User: How can a nanobody grip a patch of strands and loops where hydrophobic side chains sit among charged and polar ones? The target is a DUF493 domain-containing protein from Flavobacteriales, possibly just one domain of it.

Target sequence: MEEFEGLKVQLEQTDFPQVYFFKFIVPNKNDNVARVSALYSSDTQVQMKPSSSGKFISMSAKQVMLSADEIISIYKKASAIEGIISL

Starting nanobody: QVQLVETGGGSVQAGDSLTLSCAASERISSFLAVGWYRQVPGKEREPVAALRIADGYTNYADSVEGRFTISRDNAKNTMYLRMSSLKPEDTAVYYCAAIRLRTGSSLETYWGQGTQVTVSS

Structure prediction before any mutation:
Amino acid sequence: MEEFEGLKVQLEQTDFPQVYFFKFIVPNKNDNVARVSALYSSDTQVQMKPSSSGKFISMSAKQVMLSADEIISIYKKASAIEGIISL
Amino acid sequence: QVQLVETGGGSVQAGDSLTLSCAASERISSFLAVGWYRQVPGKEREPVAALRIADGYTNYADSVEGRFTISRDNAKNTMYLRMSSLKPEDTAVYYCAAIRLRTGSSLETYWGQGTQVTVSS
């Protein structure tokens, strides 16, 4: 929660629209891939890379974002996924 | 090159409505986003409204939310800014913008020449 307030202040100092790079690491279970993919527009390409152990999946996407609040909303929704790491 | 032409500006009274149009020389669907900006002399150009083409998501500046609406008509290759409940502080030159991905992750923004909106009290 504190990270989002600091991130919001930083983002508000930048220009919008902008292409934002999201990277999340999720446990490889419980439809987590589908849940992270659903954070984005349906036409957004999501790159996935399993960890060497197969226990985690790195998920990256680029999307044009219209505001700091929109970016923060993505992080807030992602935070509901147990074990997610936001980079 | 992409050309954008704004029309619809003018002088109105506080409380009036006005709709700006922006005709594009290329299909609206070819852009990542479209938007409207405004500039008061001596100040930086500020965002007013933006629309992401892929899903229609919109964003507005706090000062205009609830009063202004951005929209598009793909068949007419035109984007719009409907402005209602206009206030003297909305007086500015309004620019339409279209945004396309350049190489990599950088953006290229195309601008119109601007149209004056003047709101008298």
């Amino acid at each position: 929660m504190e990270e989002f307030e600091g991130l919001k202040v930083q983002l508000e100092q930048t220009d919008f629209p902008q292409v934002y790079f999201f990277k999340f690491i999720v446990p490889n279970k419980n439809d987590n891939v589908a849940r992270v993919s659903a954070l984005y527009s349906s036409d957004t390409q999501v790159q996935m890379k399993p960890s060497s152990s197969g226990k985690f999946i790195s998920m990256s996407a680029k999307q044009v974002m219209l505001s700091a609040d929109e970016i923060i909303s993505i992080y807030k929704k992602a935070s509901a996924i147990e074990g997610i790491i936001s980079l | 090159q992409v050309q954008l032409v704004e029309t619809g500006g003018g002088s109105v009274q506080a409380g009036d409505s006005l709709t700006l149009s922006c005709a594009a020389s290329e299909r609206i669907s070819s852009f990542l986003a479209v938007g409207w900006y405004r500039q008061v002399p001596g100040k930086e150009r500020e965002p007013v409204a933006a629309l992401r083409i892929a899903d229609g998501y919109t964003n507005y500046a706090d000062s205009v939310e609830g009063r202004f609406t951005i929209s598009r008509d793909n068949a007419k290759n035109t984007m719009y800014l409907r402005m209602s409940s206009l206030k003297p502080e909305d007086t500015a030159v309004y620019y339409c913008a279209a945004i396309r991905l350049r190489t990599g992750s950088s953006l290229e923004t195309y601008w119109g020449q601007g149209t004056q909106v003047t709101v008298s009290s």

Model: It has to cover nonpolar surface without stranding polar groups. Here the binder's CDR2 loop lies against the target's Ser41, Val64, Leu66 and Glu70, while CDR3 meets Pro17, Gln18, Val19 and Lys62. Numbering is sequential along each chain, rather than by an antibody scheme. Every structure and binding outcome here is computed, not measured. Each design is compared with the incumbent, the best so far.

User: What does R52K do in CDR2?

Model: Predicted affinity decreases. The binder's Arg52 hydrogen-bonds to the backbone of the target's Val64, packs against Val64 and Leu66, and forms a salt bridge with Glu70. With lysine, no reliable binding arrangement emerges. Charge alone seems insufficient, probably because arginine's broad guanidinium group can serve several partners at once.

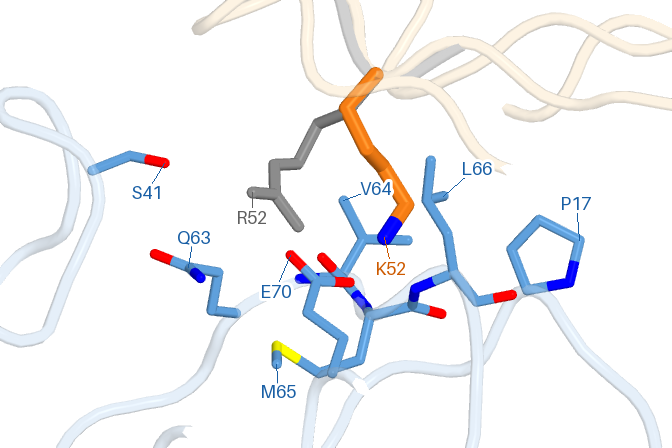
R52K overlaid on the incumbent's pose near Val64, Leu66 and Glu70, with the old side chain gray, the new one orange and target residues blue. These views use one predicted model apiece and draw its polar contacts as dashes; some don't hold up in repeat predictions, and the text doesn't count them.

User: And R52V?

Model: This design is far less likely to bind, by the model, and its placement is uncertain. Valine is short and nonpolar, so its side chain can supply neither the hydrogen bond nor the salt bridge.

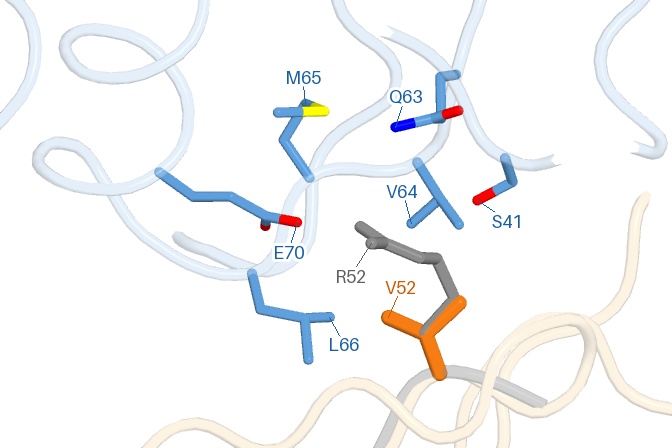
R52V overlaid on the incumbent's pose near the target's Val64, Leu66 and Glu70.

User: What about A54D, in the same loop?

Model: The replacement is computed to be unfavorable. Ala54 only grazes the target's Asp43, and the aspartate design has no dependable pose. Repulsion between neighboring carboxylates is a plausible cause.

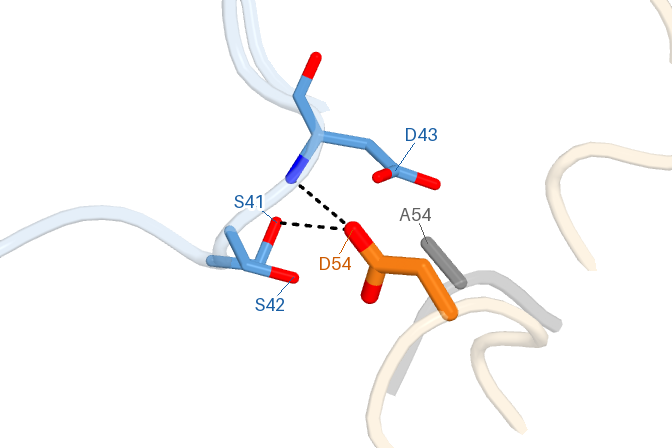
A54D beside the target's Ser41, Ser42 and Asp43.

User: How does G104S fare in CDR3?

Model: Predicted affinity increases greatly, and this design becomes the incumbent. Gly104 has no consistent contact, whereas serine hydrogen-bonds to the target's Lys62. The binder's Leu107 also gains packing on Pro17, though its Asp55 loses a hydrogen bond to Ser41. The benefit may come from the new bond, from a less flexible loop, or both.

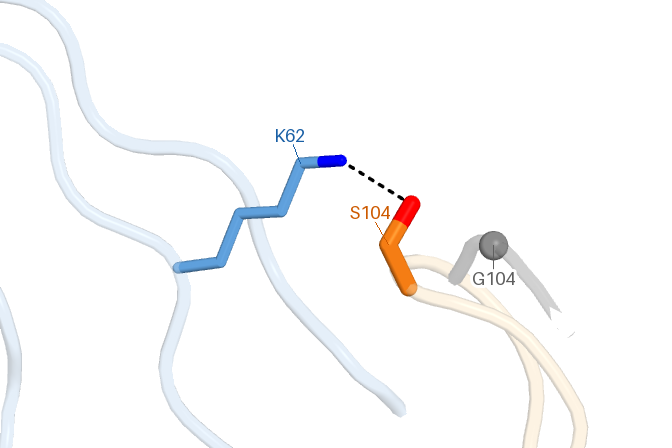
G104S with the target's Lys62.

User: With Ser104 carried forward, what does S105V do?

Model: The nanobody is predicted to bind more weakly. Ser105 hydrogen-bonds to the target's Lys62; valine packs against Phe21 instead, and the binder's Ser104 loses its bond to Lys62 as well. The nonpolar contact apparently does not repay the lost polar ones.

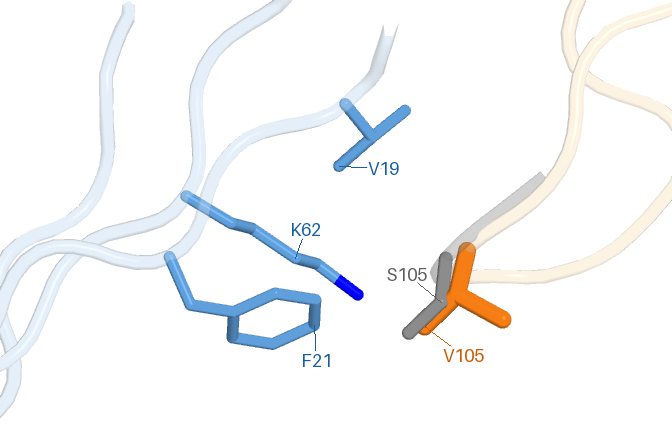
S105V among the target's Val19, Phe21 and Lys62.

User: What happens with S104D?

Model: It is computed to be strongly unfavorable. Serine's hydrogen bond to the target's Lys62 gives way to a complex the model cannot place with confidence. Aspartate might be expected to pair with lysine, but nearby opposite charges do not guarantee a salt bridge.

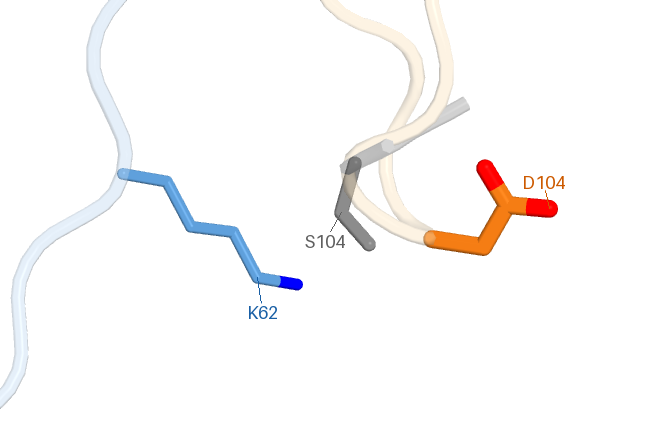
S104D with the target's Lys62.

User: And N59L, in CDR2?

Model: Predicted affinity decreases sharply. Asn59 packs against the target's Leu66, yet putting a leucine there leaves no trustworthy pose. Asparagine's flat, polar amide may fit or support the loop better, though the contacts do not settle this.

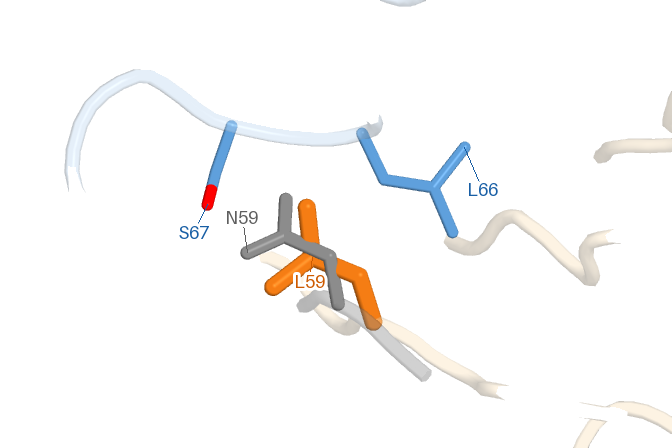
N59L near the target's Leu66 and Ser67.

User: What does I99F do in CDR3?

Model: This design is more likely to bind, by the model, and takes over as the incumbent. Both isoleucine and phenylalanine pack against the target's Pro17, so the partner is unchanged. Aromatic faces often stack well on proline rings, which may explain the gain.

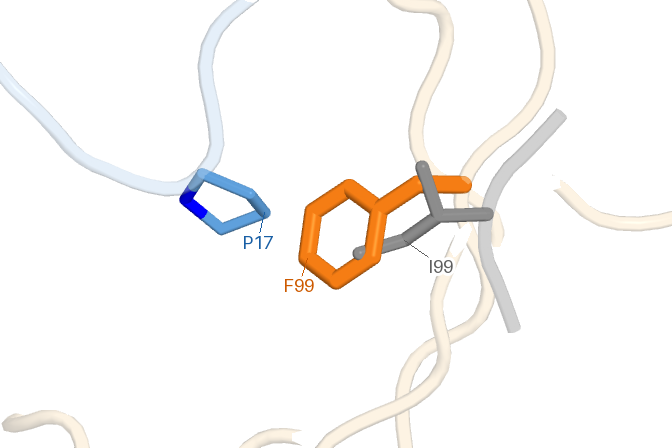
I99F with the target's Pro17.

User: With Ser104 and Phe99 in place, what about Y57G in CDR2?

Model: Predicted affinity is about the same, so the incumbent stays. Tyr57 packs against the target's Leu66 and Glu70, while glycine only brushes Leu66. The binder's Ala50 loses its packing on Leu66, and its Asp55 regains the hydrogen bond to Ser41. Either that compensates, or the ring contributes little.

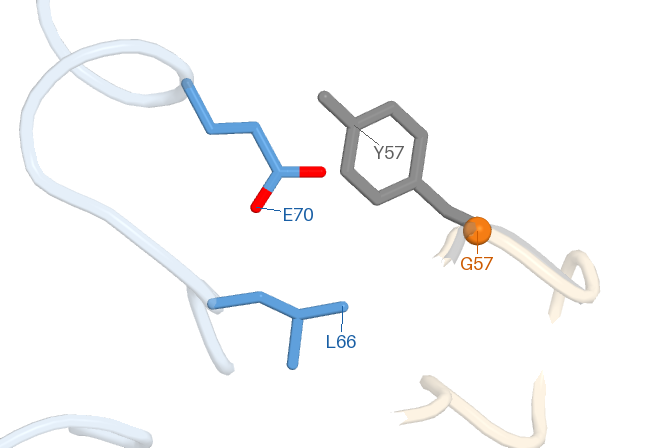
Y57G near the target's Leu66 and Glu70.

User: How about L32F, in CDR1?

Model: The model makes this design less likely to bind. Leu32 hardly reaches the target's Val64, whereas phenylalanine packs against it, as the binder's Leu107 now does too. The added contacts do not explain the decline; the ring may strain the surrounding loops.

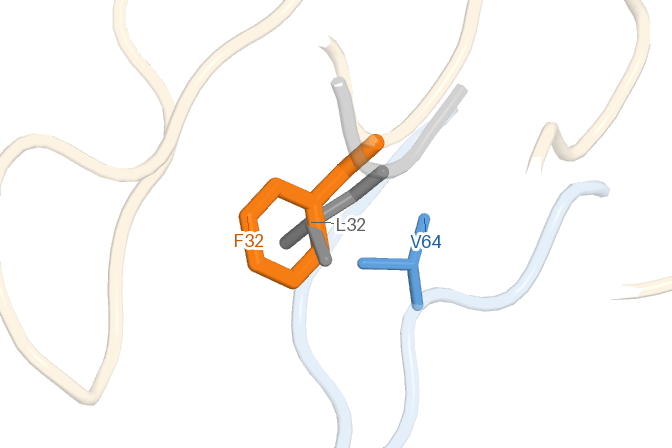
L32F with the target's Val64.

User: What does D55L do in CDR2?

Model: Binding is predicted to be much weaker. Asp55 rests against the target's Ser41, and with leucine the pose becomes uncertain. A small polar side chain probably suits this hydroxyl-bearing neighbor, or helps shape the binder's loop.

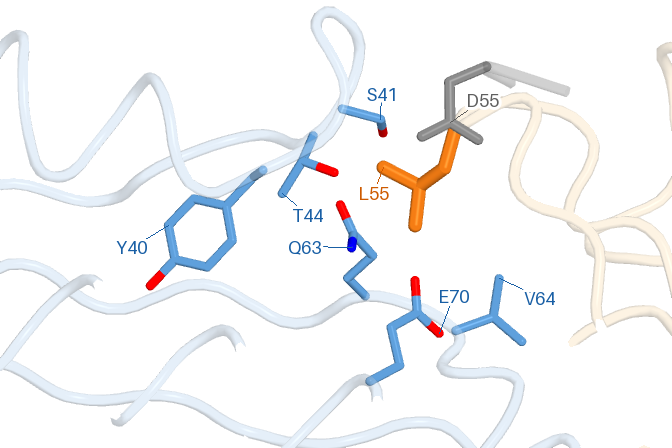
D55L overlaid on the incumbent's pose near the target's Tyr40, Ser41 and Thr44.

User: And R52G?

Model: The replacement is computed to be highly unfavorable, with no settled pose. Glycine removes the side chain that links the target's Val64, Leu66 and Glu70. Together with lysine and valine, it suggests that this position needs arginine's combination of reach, charge and hydrogen bonding.

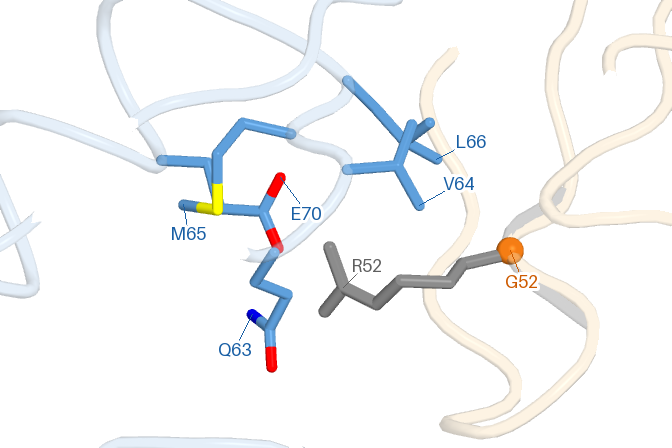
R52G overlaid on the incumbent's pose near the target's Val64, Leu66 and Glu70.

User: What comes of Y57I?

Model: The design is about as likely to bind as the incumbent, by the model, and is not kept. Tyrosine's packing on the target's Leu66 and Glu70 dwindles to glancing contact. No new bond compensates, which suggests that the ring is dispensable.

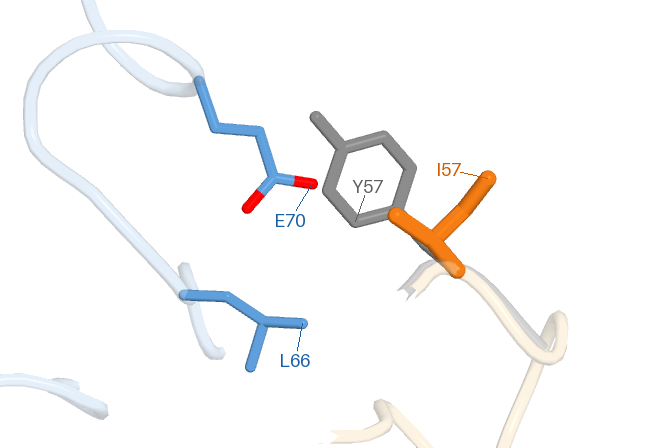
Y57I near the target's Leu66 and Glu70.

User: How does S104D fare now that Phe99 is present?

Model: Predicted affinity decreases here too. Serine's hydrogen bond to the target's Lys62 disappears, and aspartate finds no lasting partner. One possibility is that the carboxylate sheds some water without gaining a salt bridge in return.

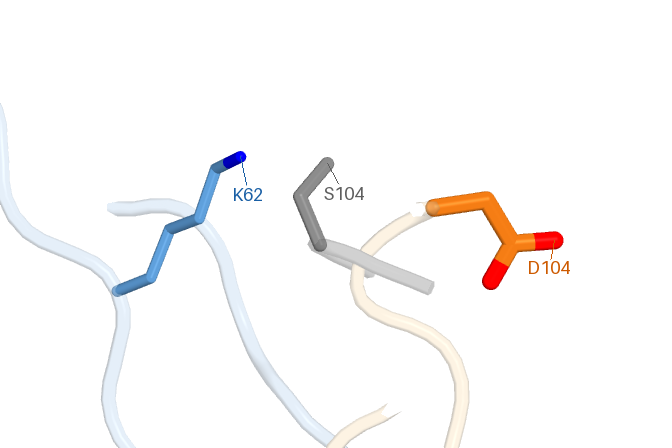
S104D, in the Phe99 design, with the target's Lys62.

User: What about Y57R?

Model: The replacement is computed to be roughly neutral, and the incumbent remains. Where tyrosine packs on the target's Leu66 and Glu70, arginine only skims them and forms no salt bridge. The binder's Ala50 also loses its packing on Leu66. This position evidently accepts very different side chains.

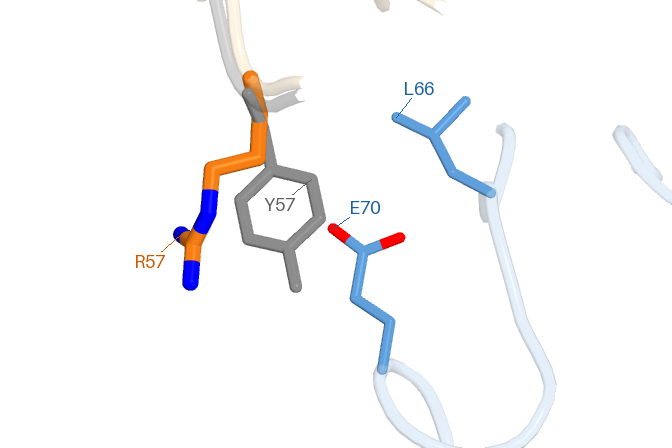
Y57R near the target's Leu66 and Glu70.

User: What does L107F do in CDR3?

Model: The nanobody is predicted to bind far more weakly. Leu107 packs against the target's Pro17, Gln18 and Val19; phenylalanine keeps these partners and adds Val64. The contacts alone do not account for the drop, but a larger, rigid ring may crowd a space that fits leucine.

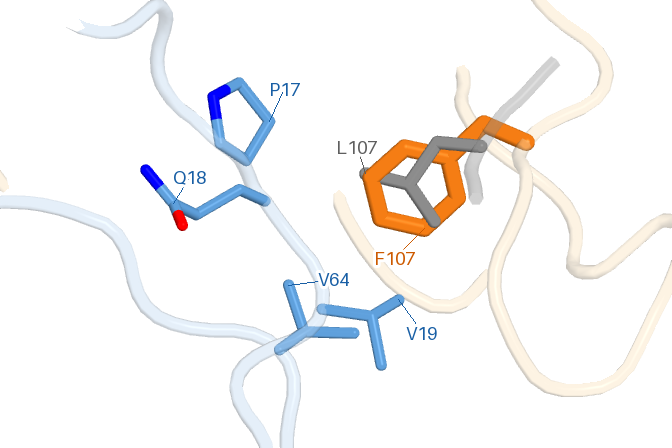
L107F among the target's Pro17, Gln18, Val19 and Val64.

User: And S104Q?

Model: Predicted affinity is essentially unchanged, so serine stays. Glutamine gives up the hydrogen bond to the target's Lys62 and only lightly touches Val19 and Lys62. That bond therefore seems optional. What serine and glutamine share, unlike glycine or aspartate, is an uncharged polar side chain.

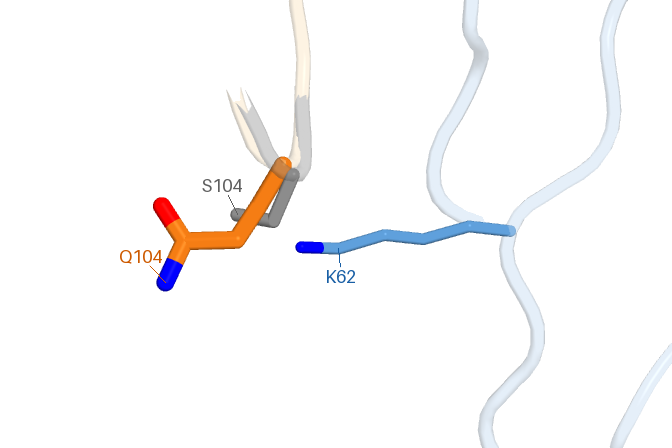
S104Q with the target's Lys62.

User: Which design is best overall?

Model: The one carrying G104S and I99F. It is predicted to bind much more tightly than the starting nanobody, with a confidently modelled interface.

Final sequence: QVQLVETGGGSVQAGDSLTLSCAASERISSFLAVGWYRQVPGKEREPVAALRIADGYTNYADSVEGRFTISRDNAKNTMYLRMSSLKPEDTAVYYCAAFRLRTSSSLETYWGQGTQVTVSS

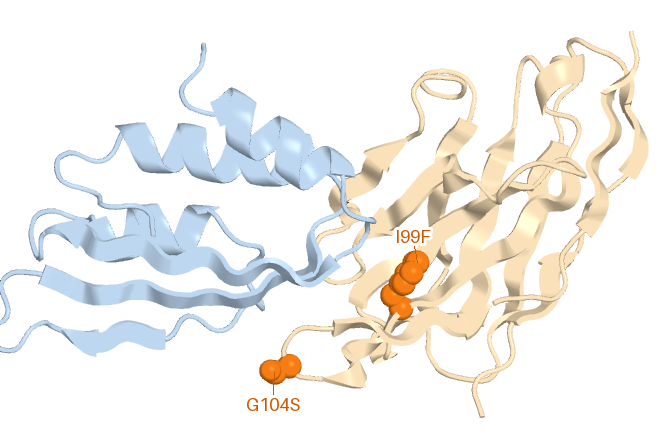
The whole final complex, with the target pale blue, the binder pale orange and the side chains changed by G104S and I99F as orange spheres.

User: What does this target want from a binder?

Model: In CDR2, the predictions favor arginine at 52, joining the target's Val64 backbone, Leu66 and Glu70. Around it, they prefer the polar Asp55 and Asn59 to leucine, while position 57 is permissive. In CDR3, they favor an aromatic ring at 99 against the target's Pro17, and leucine at 107 across Pro17, Gln18 and Val19. Near the target's Lys62, they favor an uncharged polar residue at 104, and serine over valine at 105.

They disfavor aspartate at the binder's positions 54 and 104, and phenylalanine at 32 and 107, where extra contact with the target's Val64 comes with weaker predicted binding.